Biochemist: The target is an AAA ATPase from the Pseudomonas syringae group, possibly just one domain: MDYRRIRGMDSGQRLAFEELVCQLARREPPAADAEFKRIEGAGGDGGIEAYWLLSDGSEIGYQAKYYLKAGDIDWANIDDSVKRALQSHPSLTKYVVALACDLTDRSGKQGGGRRGWEHWEAHKEKWTSYVPSDQTVEFVPWTASDLTH

The starting design is an antibody Fv, with each chain numbered sequentially: VH: EVQLQESGPSLVKPSQTLSLTCSVTGDSITRRQWSWIRKFPGNKLEYMGYIDAYGYTFYHPSLKSRISITRDTSKNQYYLQLNSVTTEDTATYYCARFPHDYWGQGTSVTVSS VL: DIVLTQSPATLSVTPGDSVSLSCRASQSIEDFLHWYQQKSHESPRLLIKYADELVSGIPSRFSGSGSGTDFTLSINSVETEDFGMYFCQQLFSSSKTFGGGTKLEIK

This is the structural model for those sequences.
């Protein structure tokens, strides 16, 4: 699916992307007895749009960040969302960041491309330092190509 | 309390392999990112590489052809191997936990005939 | 490689002085800079992470500032225990390069 062809209200393309991400997440249960939870309202709780709750109490969280160009990604905004997610969801074991672009994309203010993946790796490493010492969280990107698979 | 302790030989001959062990207590090496860092004579620090919570590694490009970082989760230890050492590898070697808030005491290694 | 240039190489001060140490990166590293203190025969000690976050247990007379390419470590009212080497490290690229250090010594 080409996320650039998602249609909604003029100001609602971010909401349409959030809905797409939540629908894609819901279609891939991590276990047969896992429960899918949607956090209502635009932007979810500021850190997660939706999550799977597993039987052991652990969570897999999903956050949608509507950036169409890798060079336009506001990494500080994503950092803040990660902090909020970890504070609000202490049972997380996996956190998915969905982006409406590929990290190899060369468009945008900062040129994207390989710098996109460099930013991802640096920020992912920073996010591991937010995680409490008794917890481990996997940070996973869902890029535009991942969303269309 | 998290503690890291380096161990291994203090003297290695040129062309041999330097092998060091970092023993970790108070934390699990499967939960964090674990680094090797060295300090040369003259107070120059060099980041060597890491092994992460899942066992994936990164190596500094200048060392990539001769460095290996591995682990044994049952012993809660991780290891440095540096092949084909020269006198330029004489340094104090540290293990550290990312974001480098905890360090071992360091182990001094001399490469000499 | 991202090069970090620390200045001055040596800074001679009297206890009670306030000082600033500079670290400059050859390209933007955002806020991905750590500051360390290392005294003779000791392991490095993390003071500041990510440019301005004071590490738990470090005295509040230490502070960090800057972003992009220009970073500063400040010590308000230097104490005798503060003399030693200070290093910056970039965490933006996986090379995690260190600066060459600044020696803080008693005047």
């Amino acid at each position: 699916m080409d996320y650039r062809r998602i249609r909604g209200m003029d100001s609602g393309q971010r909401l349409a992307f959030e809905e797409l991400v939540c629908q894609l997440a819901r279609r891939e249960p991590p276990a047969a007895d896992a429960e899918f939870k949607r956090i209502e309202g635009a932007g979810g709780d500021g850190g997660i749009e939706a999550y799977w709750l597993l039987s052991d109490g652990s969570e897999i969280g999903y956050q949608a960040k509507y950036y169409l160009k890798a060079g336009d990604i506001d990494w500080a905004n994503i950092d803040d969302s990660v902090k909020r997610a970890l504070q609000s969801h202490p049972s997380l074991t996996k956190y998915v960041v969905a982006l409406a672009c590929d990290l190899t994309d060369r468009s945008g203010k900062q040129g994207g491309g390989r710098r996109g993946w460099e930013h991802w790796e640096a920020h992912k490493e920073k996010w591991t330092s937010y995680v409490p010492s008794d917890q481990t969280v996997e940070f996973v990107p869902w890029t535009a190509s991942d969303l269309t698979h | 309390e998290v503690q890291l302790q380096e161990s291994g030989p203090s003297l290695v001959k040129p062309s041999q392999t330097l092998s060091l062990t970092c023993s970790v207590t108070g934390d699990s090496i499967t939960r964090r990112q674990w680094s090797w860092i060295r300090k040369f004579p003259g107070n120059k620090l060099e980041y060597m590489g890491y092994i992460d919570a899942y066992g994936y590694t990164f190596y500094h490009p200048s060392l990539k052809s001769r460095i290996s970082i591995t682990r044994d989760t049952s012993k809660n230890q991780y290891y440095l191997q540096l092949n084909s050492v020269t006198t330029e590898d004489t340094a104090t070697y540290y293990c550290a936990r990312f974001p480098h808030d905890y360090w071992g005491q360091g182990t001094s290694v001399t490469v000499s005939s | 490689d991202i090069v970090l240039t620390q200045s001055p190489a040596t800074l001679s001060v009297t206890p009670g002085d306030s000082v600033s140490l500079s670290c400059r990166a050859s390209q933007s590293i955002e806020d991905f800079l750590h500051w360390y203190q290392q005294k003779s025969h000791e392991s490095p000690r993390l003071l500041i992470k990510y440019a301005d976050e004071l590490v738990s247990g470090i005295p509040s007379r230490f502070s960090g500032s800057g972003s992009g390419t220009d970073f500063t470590l400040s010590i308000n009212s230097v104490e005798t225990e503060d003399f030693g080497m200070y290093f910056c490290q970039q965490l933006f690229s996986s090379s995690k390069t260190f600066g060459g250090g600044t020696k803080l010594e008693i005047k």

How does it sit?

Structural biologist: Every structure and binding effect here is a computed prediction, not a measurement. The Fv lies along a target helix. VL Glu30 hydrogen-bonds to the target's His119 and His123, VL Phe92 rests on His119 and Ala122, and VL Phe32 covers Ala122, His123 and Lys126. That lysine also meets VL Asp31 and Tyr50. Target Glu125 pairs with VL Lys96 and hydrogen-bonds to VH Gln33. Farther along, VH Phe98 and Pro99 contact Ser129, and VH Arg32 reaches Ser133 in the following loop.

Biochemist: How should VH Ile29→Val rank against the starting design?

Structural biologist: About level, by prediction. Neither side chain at this CDR-H1 position keeps contact with the target, so removing a carbon probably matters little. VH Tyr54 picks up a contact with target Glu138, but the start remains the working design.

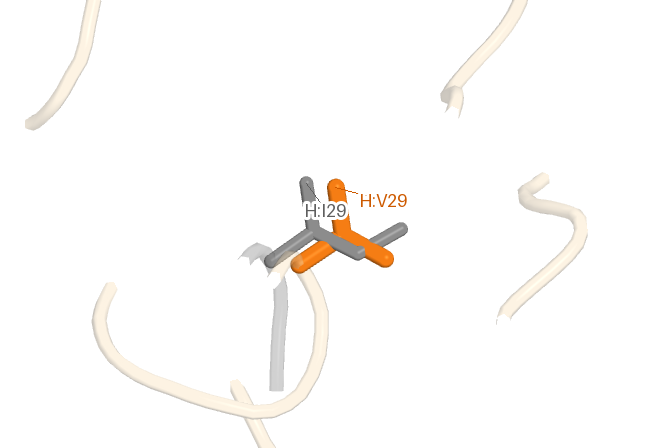
VH Ile29→Val, with no target residue near enough to draw; close-ups show old side chains gray, new ones orange and target residues blue. Each close-up shows one of several predicted models, with close polar atoms joined by dashes; only those that persist from model to model count as bonds in the text.

Biochemist: If I introduce VL Glu30→Gln, does binding go down?

Structural biologist: No, predicted binding holds roughly steady. The amide in CDR-L1 keeps the hydrogen bonds to His119 and His123, suggesting that they don't require a negative charge. VL Phe92 loses touch with Ala122, and the edit isn't kept.

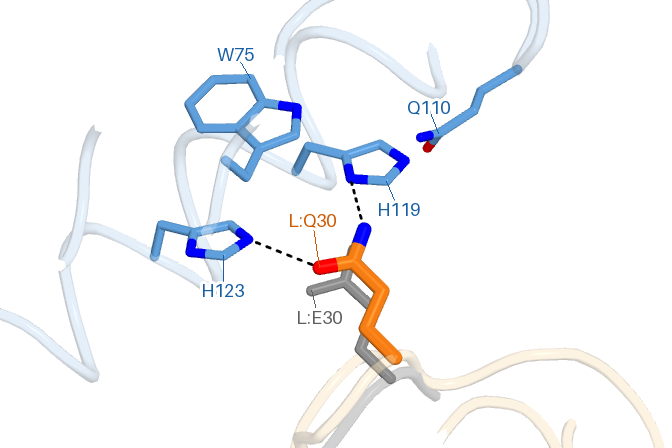
VL Glu30→Gln with target Trp75, Gln110, His119 and His123.

Biochemist: Does VL Phe32→Leu strengthen, weaken or preserve binding?

Structural biologist: It roughly preserves it, by this estimate. The smaller leucine only grazes Ala122, His123 and Lys126, where the ring lay snugly. The pose shifts, and VH Gln33 loses its hydrogen bond to Glu125 while VL Phe92 leaves Ala122. Those losses don't explain the even result. Phenylalanine stays.

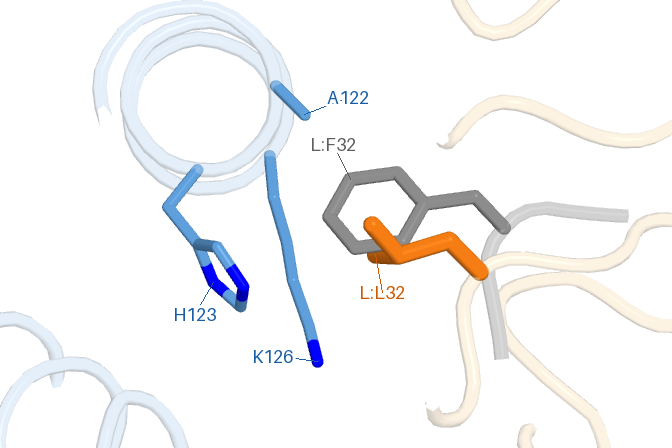
VL Phe32→Leu with target Ala122, His123 and Lys126.

Biochemist: Where does VH Gln33→Lys/VH His100→Tyr/VL Glu30→Asp rank?

Structural biologist: Above the working design in predicted binding, so it takes over. VH Lys33 replaces a neutral hydrogen bond to Glu125 with a salt bridge. VH residue 100, in CDR-H3, makes no lasting target contact in either form. The shorter VL Asp30 holds His119 but loses His123. The new charge pair is a plausible cause, though no edit can be credited alone.

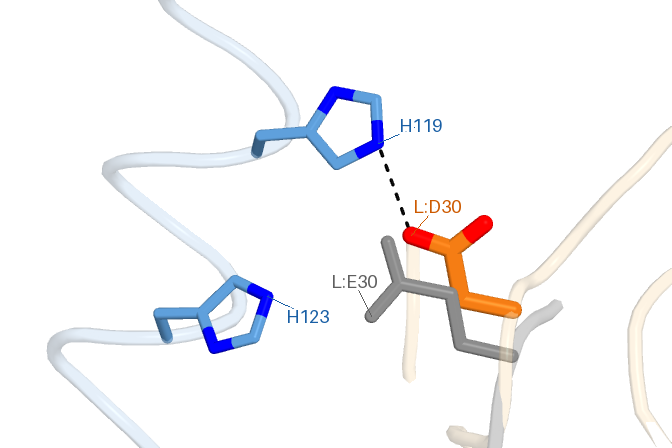
VL Glu30→Asp with target His119 and His123.

Biochemist: Does binding drop with VL Lys96→Arg?

Structural biologist: Yes, the prediction falls sharply. The CDR-L3 lysine forms a salt bridge with Glu125, whereas the arginine variant can't be placed reliably on the target. Since the charge is unchanged, I infer that the broader guanidinium group fits poorly here. Lysine stays.

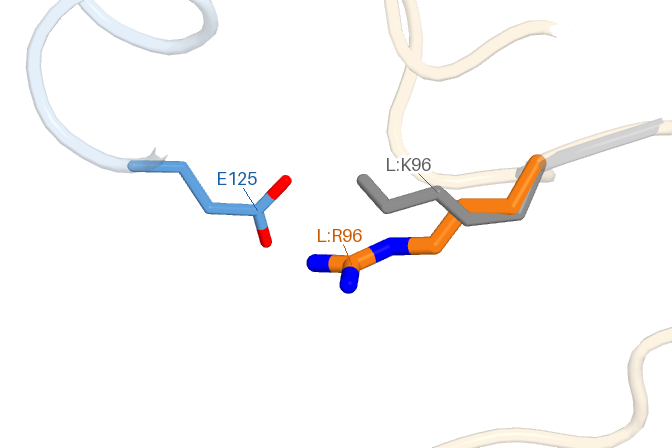
VL Lys96→Arg with target Glu125, the variant overlaid on the earlier pose.

Biochemist: What's your estimate for VH Tyr54→Arg/VH Phe98→His/VL Asp30→Phe?

Structural biologist: Predicted binding is about preserved. In CDR-H2, tyrosine only brushes Thr136, while arginine pairs with Glu138. VH His98 lies against Glu125 as phenylalanine does, and VL Phe30 trades a hydrogen bond to His119 for packing. VL Glu53 gains a hydrogen bond and packing with Tyr130, but VL Asp31 comes near the similarly charged Asp79. Gains and costs may cancel, and the working design stands.

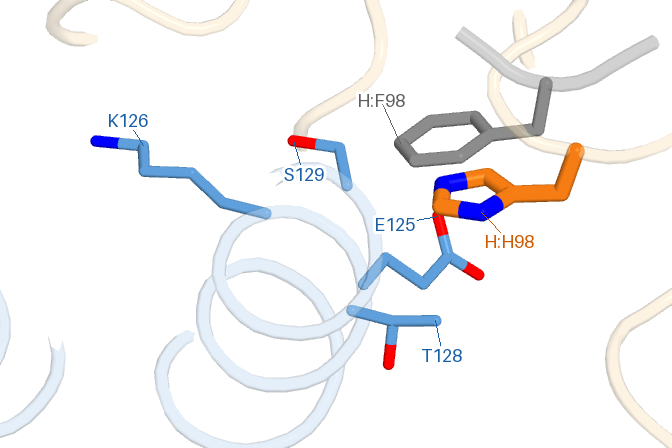
VH Phe98→His with target Glu125, Lys126, Thr128 and Ser129.

Biochemist: How does VH Arg32→His compare with the working design?

Structural biologist: They are predicted to be about level. Histidine settles against Ser133, which the CDR-H1 arginine only skims in this design. Closer contact with a small loop residue apparently adds little, so it isn't adopted.

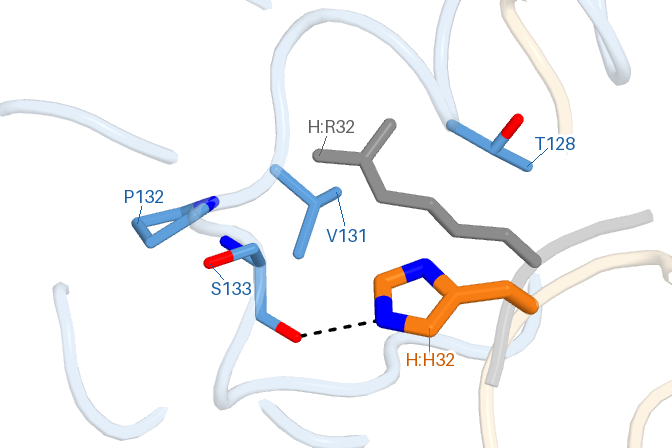
VH Arg32→His with target Thr128, Val131, Pro132 and Ser133.

Biochemist: And if I make VH Arg32→Lys, does binding fall?

Structural biologist: No, it is expected to stay much the same. Lysine also rests on Ser133. With both a ring and a flexible cation accepted, this position seems undemanding. Arginine stays.

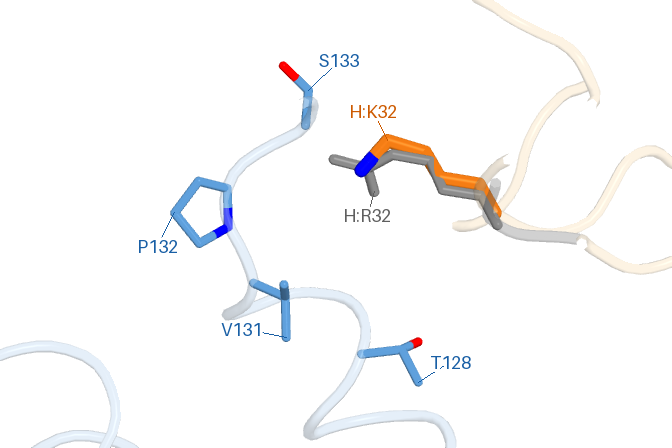
VH Arg32→Lys with target Thr128, Val131, Pro132 and Ser133.

Biochemist: Would VL Phe32→Leu strengthen, weaken or preserve binding in the current working design?

Structural biologist: Strengthen it, by this estimate, and the variant becomes the working design. This time leucine fits against Ala122, His123 and Lys126 as the ring does. VL Asp30 gains a hydrogen bond to His123, VH Phe98 reaches Ser129, and VH Arg32 hydrogen-bonds to the Val131 backbone, although VH Lys33 loses its packing on Glu125. The smaller side chain may let its neighbours settle closer. The same edit was neutral in the starting design, so its value appears to depend on the surrounding residues.

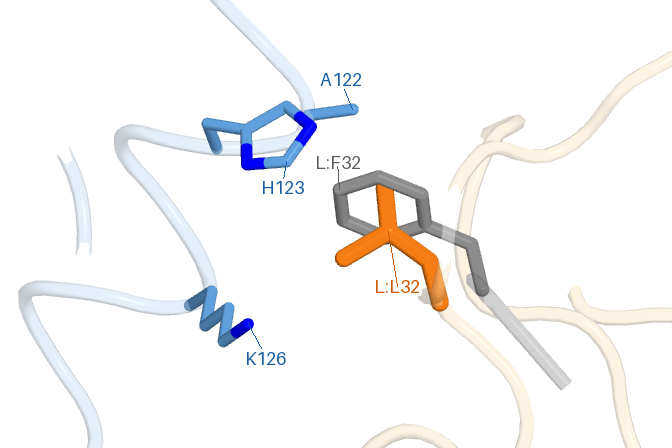
VL Phe32→Leu with target Ala122, His123 and Lys126.

Biochemist: How should I rank VH Arg97→Ile/VL Asp31→Asn/VL Leu32→Pro?

Structural biologist: Far below the working design, by prediction, so it is dropped. No dependable pose emerges. VH Arg97, in CDR-H3, only grazes Ser133 beforehand, but the VL edits strike the centre of the interface. Asparagine removes the charge that pairs with Lys126, and proline replaces the leucine covering the helix and could distort CDR-L1. Their effects can't be separated.

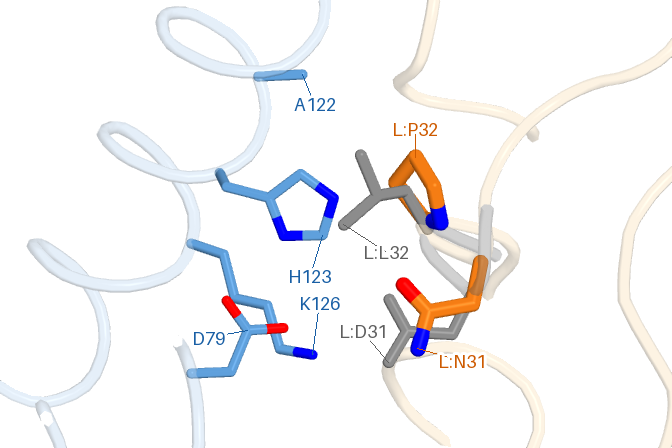
VL Asp31→Asn/Leu32→Pro with target Asp79, Ala122, His123 and Lys126, the variant overlaid on the earlier pose.

Biochemist: Does VL Ser28→Thr lower binding?

Structural biologist: No, computed binding is essentially unchanged. Neither small hydroxyl side chain at this CDR-L1 position holds on to the target. VL Phe92 adds a contact with Arg114 without evident benefit, and serine stays.

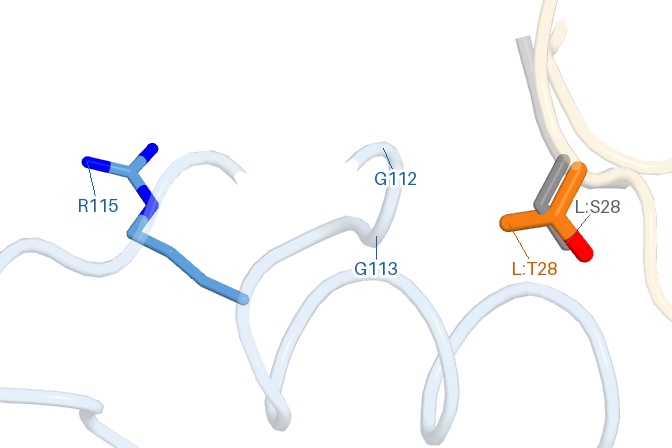
VL Ser28→Thr with target Gly112, Gly113 and Arg115.

Biochemist: What do you expect from VH Asp27→Val/VL Leu32→His/VL Tyr50→Arg?

Structural biologist: Much weaker binding is predicted, and the working design stands. The variant has no convincing placement. VH Asp27 in CDR-H1 is marginal, just brushing Ser133. VL Leu32 and the CDR-L2 Tyr50, however, both press on Lys126, and the tyrosine hydrogen-bonds to Ser129. A polar histidine and a positive arginine might suit that lysine poorly, though no edit is isolated.

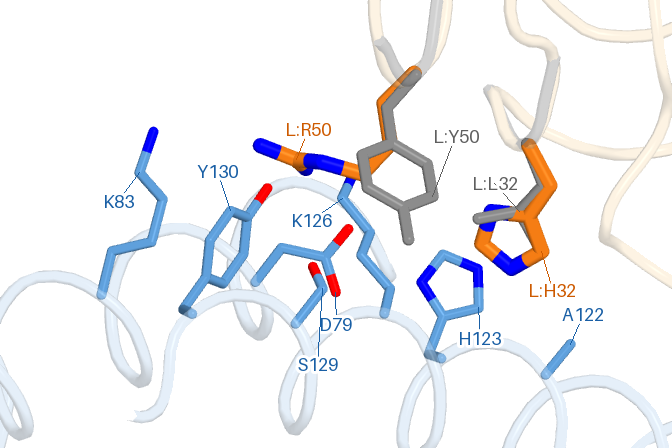
VL Tyr50→Arg/Leu32→His with target Asp79, Lys83, Ala122, His123, Lys126, Ser129 and Tyr130, the variant overlaid on the earlier pose.

Biochemist: Where would VH Arg31→Gly/VH Tyr54→Val/VL Asp31→Asn rank?

Structural biologist: Far lower in predicted binding, so it isn't kept. Its pose is too uncertain to read. Glycine removes a CDR-H1 arginine that hydrogen-bonds to the Ser133 backbone and leans on Asp134, while VH Tyr54 has no stable contact to lose. VL Asn31 again gives up the salt bridge to Lys126. That edit features in two steep declines, which is suggestive, but it has company both times.

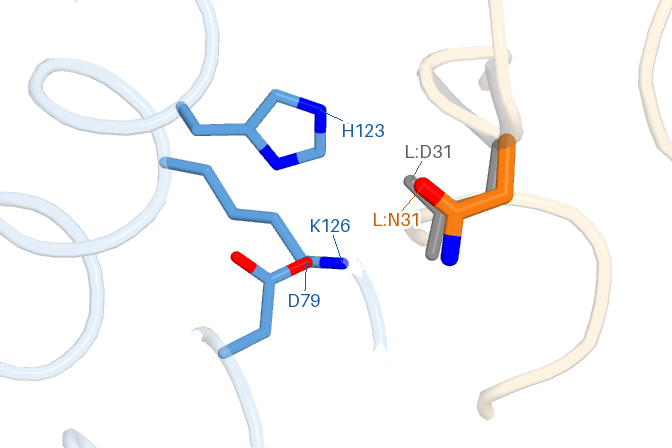
VL Asp31→Asn with target Asp79, His123 and Lys126, the variant overlaid on the earlier pose.

Biochemist: If I introduce VH Tyr54→Lys, does binding go down?

Structural biologist: No, predicted binding goes up, making this the working design. The contacts don't explain it: neither residue steadily touches the target, and VH Arg32 loses its hydrogen bond to Val131. Longer-range attraction to acidic residues such as Glu138 is possible, but that is conjecture.

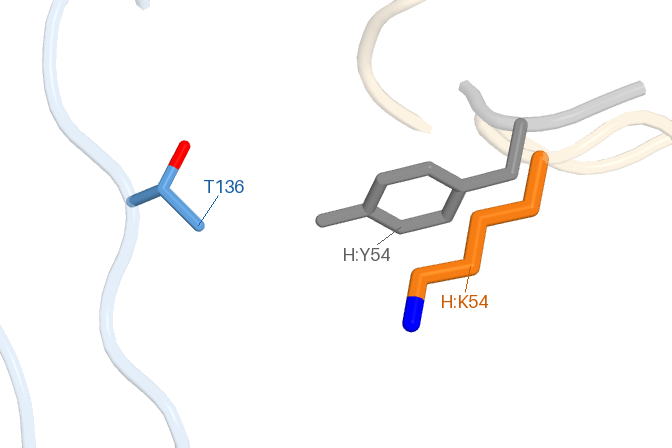
VH Tyr54→Lys with target Thr136.

Biochemist: Does VH Arg32→His/VH Lys33→Gln/VL Asp30→Glu strengthen, weaken or preserve binding?

Structural biologist: It weakens it greatly, by this estimate, and isn't adopted. The Fv takes a different pose. VH residue 32 leaves Ser133, and VH Gln33 hydrogen-bonds to Asp74 where lysine paired with Glu125. VL Glu30 lies against Ala122, giving up the hydrogen bonds to His119 and His123. VH His32 was tolerated alone, so I suspect the two reversions to starting residues, or the combination.

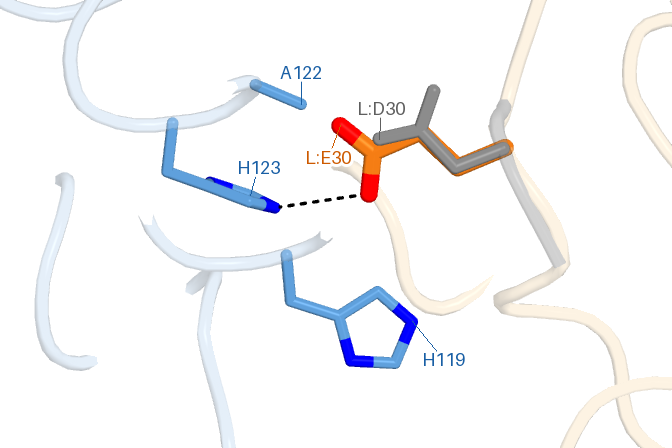
VL Asp30→Glu with target His119, Ala122 and His123, the old binder overlaid on the new pose.

Biochemist: Which design is best overall?

Structural biologist: The one carrying VH Gln33→Lys/Tyr54→Lys/His100→Tyr and VL Glu30→Asp/Phe32→Leu. It is predicted to bind far better than the start, and its interface is modelled with confidence. Its sequence is: VH: EVQLQESGPSLVKPSQTLSLTCSVTGDSITRRKWSWIRKFPGNKLEYMGYIDAKGYTFYHPSLKSRISITRDTSKNQYYLQLNSVTTEDTATYYCARFPYDYWGQGTSVTVSS VL: DIVLTQSPATLSVTPGDSVSLSCRASQSIDDLLHWYQQKSHESPRLLIKYADELVSGIPSRFSGSGSGTDFTLSINSVETEDFGMYFCQQLFSSSKTFGGGTKLEIK

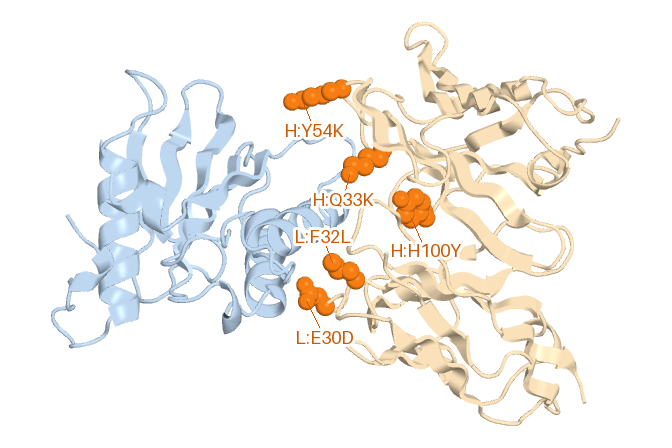
The final complex, with the target pale blue, the binder pale orange and side chains that differ from the start as orange spheres.

Biochemist: So what does this target want from a binder?

Structural biologist: The predictions favor matching the adjacent charges on its helix: lysines at VH 33 and VL 96 for Glu125, and aspartate at VL 31 for Lys126, despite nearby Asp79. Around these they favor a compact hydrophobic leucine at VL 32, an aspartate at VL 30 hydrogen-bonding to His119 and His123, and aromatic packing from VL Tyr50, VL Phe92 and VH Phe98. VL Glu53 extends the interface to Lys83 and Tyr130, though it is never varied. Lysine is preferred to tyrosine at VH 54 for unclear reasons, while VH 29, VH 32 and VL 28 tolerate the single edits tried.

The clearest thing to avoid is arginine at VL 96. On the weaker evidence of combined edits, the predictions also disfavor neutralizing VL Asp31 or VH Lys33, putting proline or histidine at VL 32, and placing arginine at VL 50 beside the target's Lys126.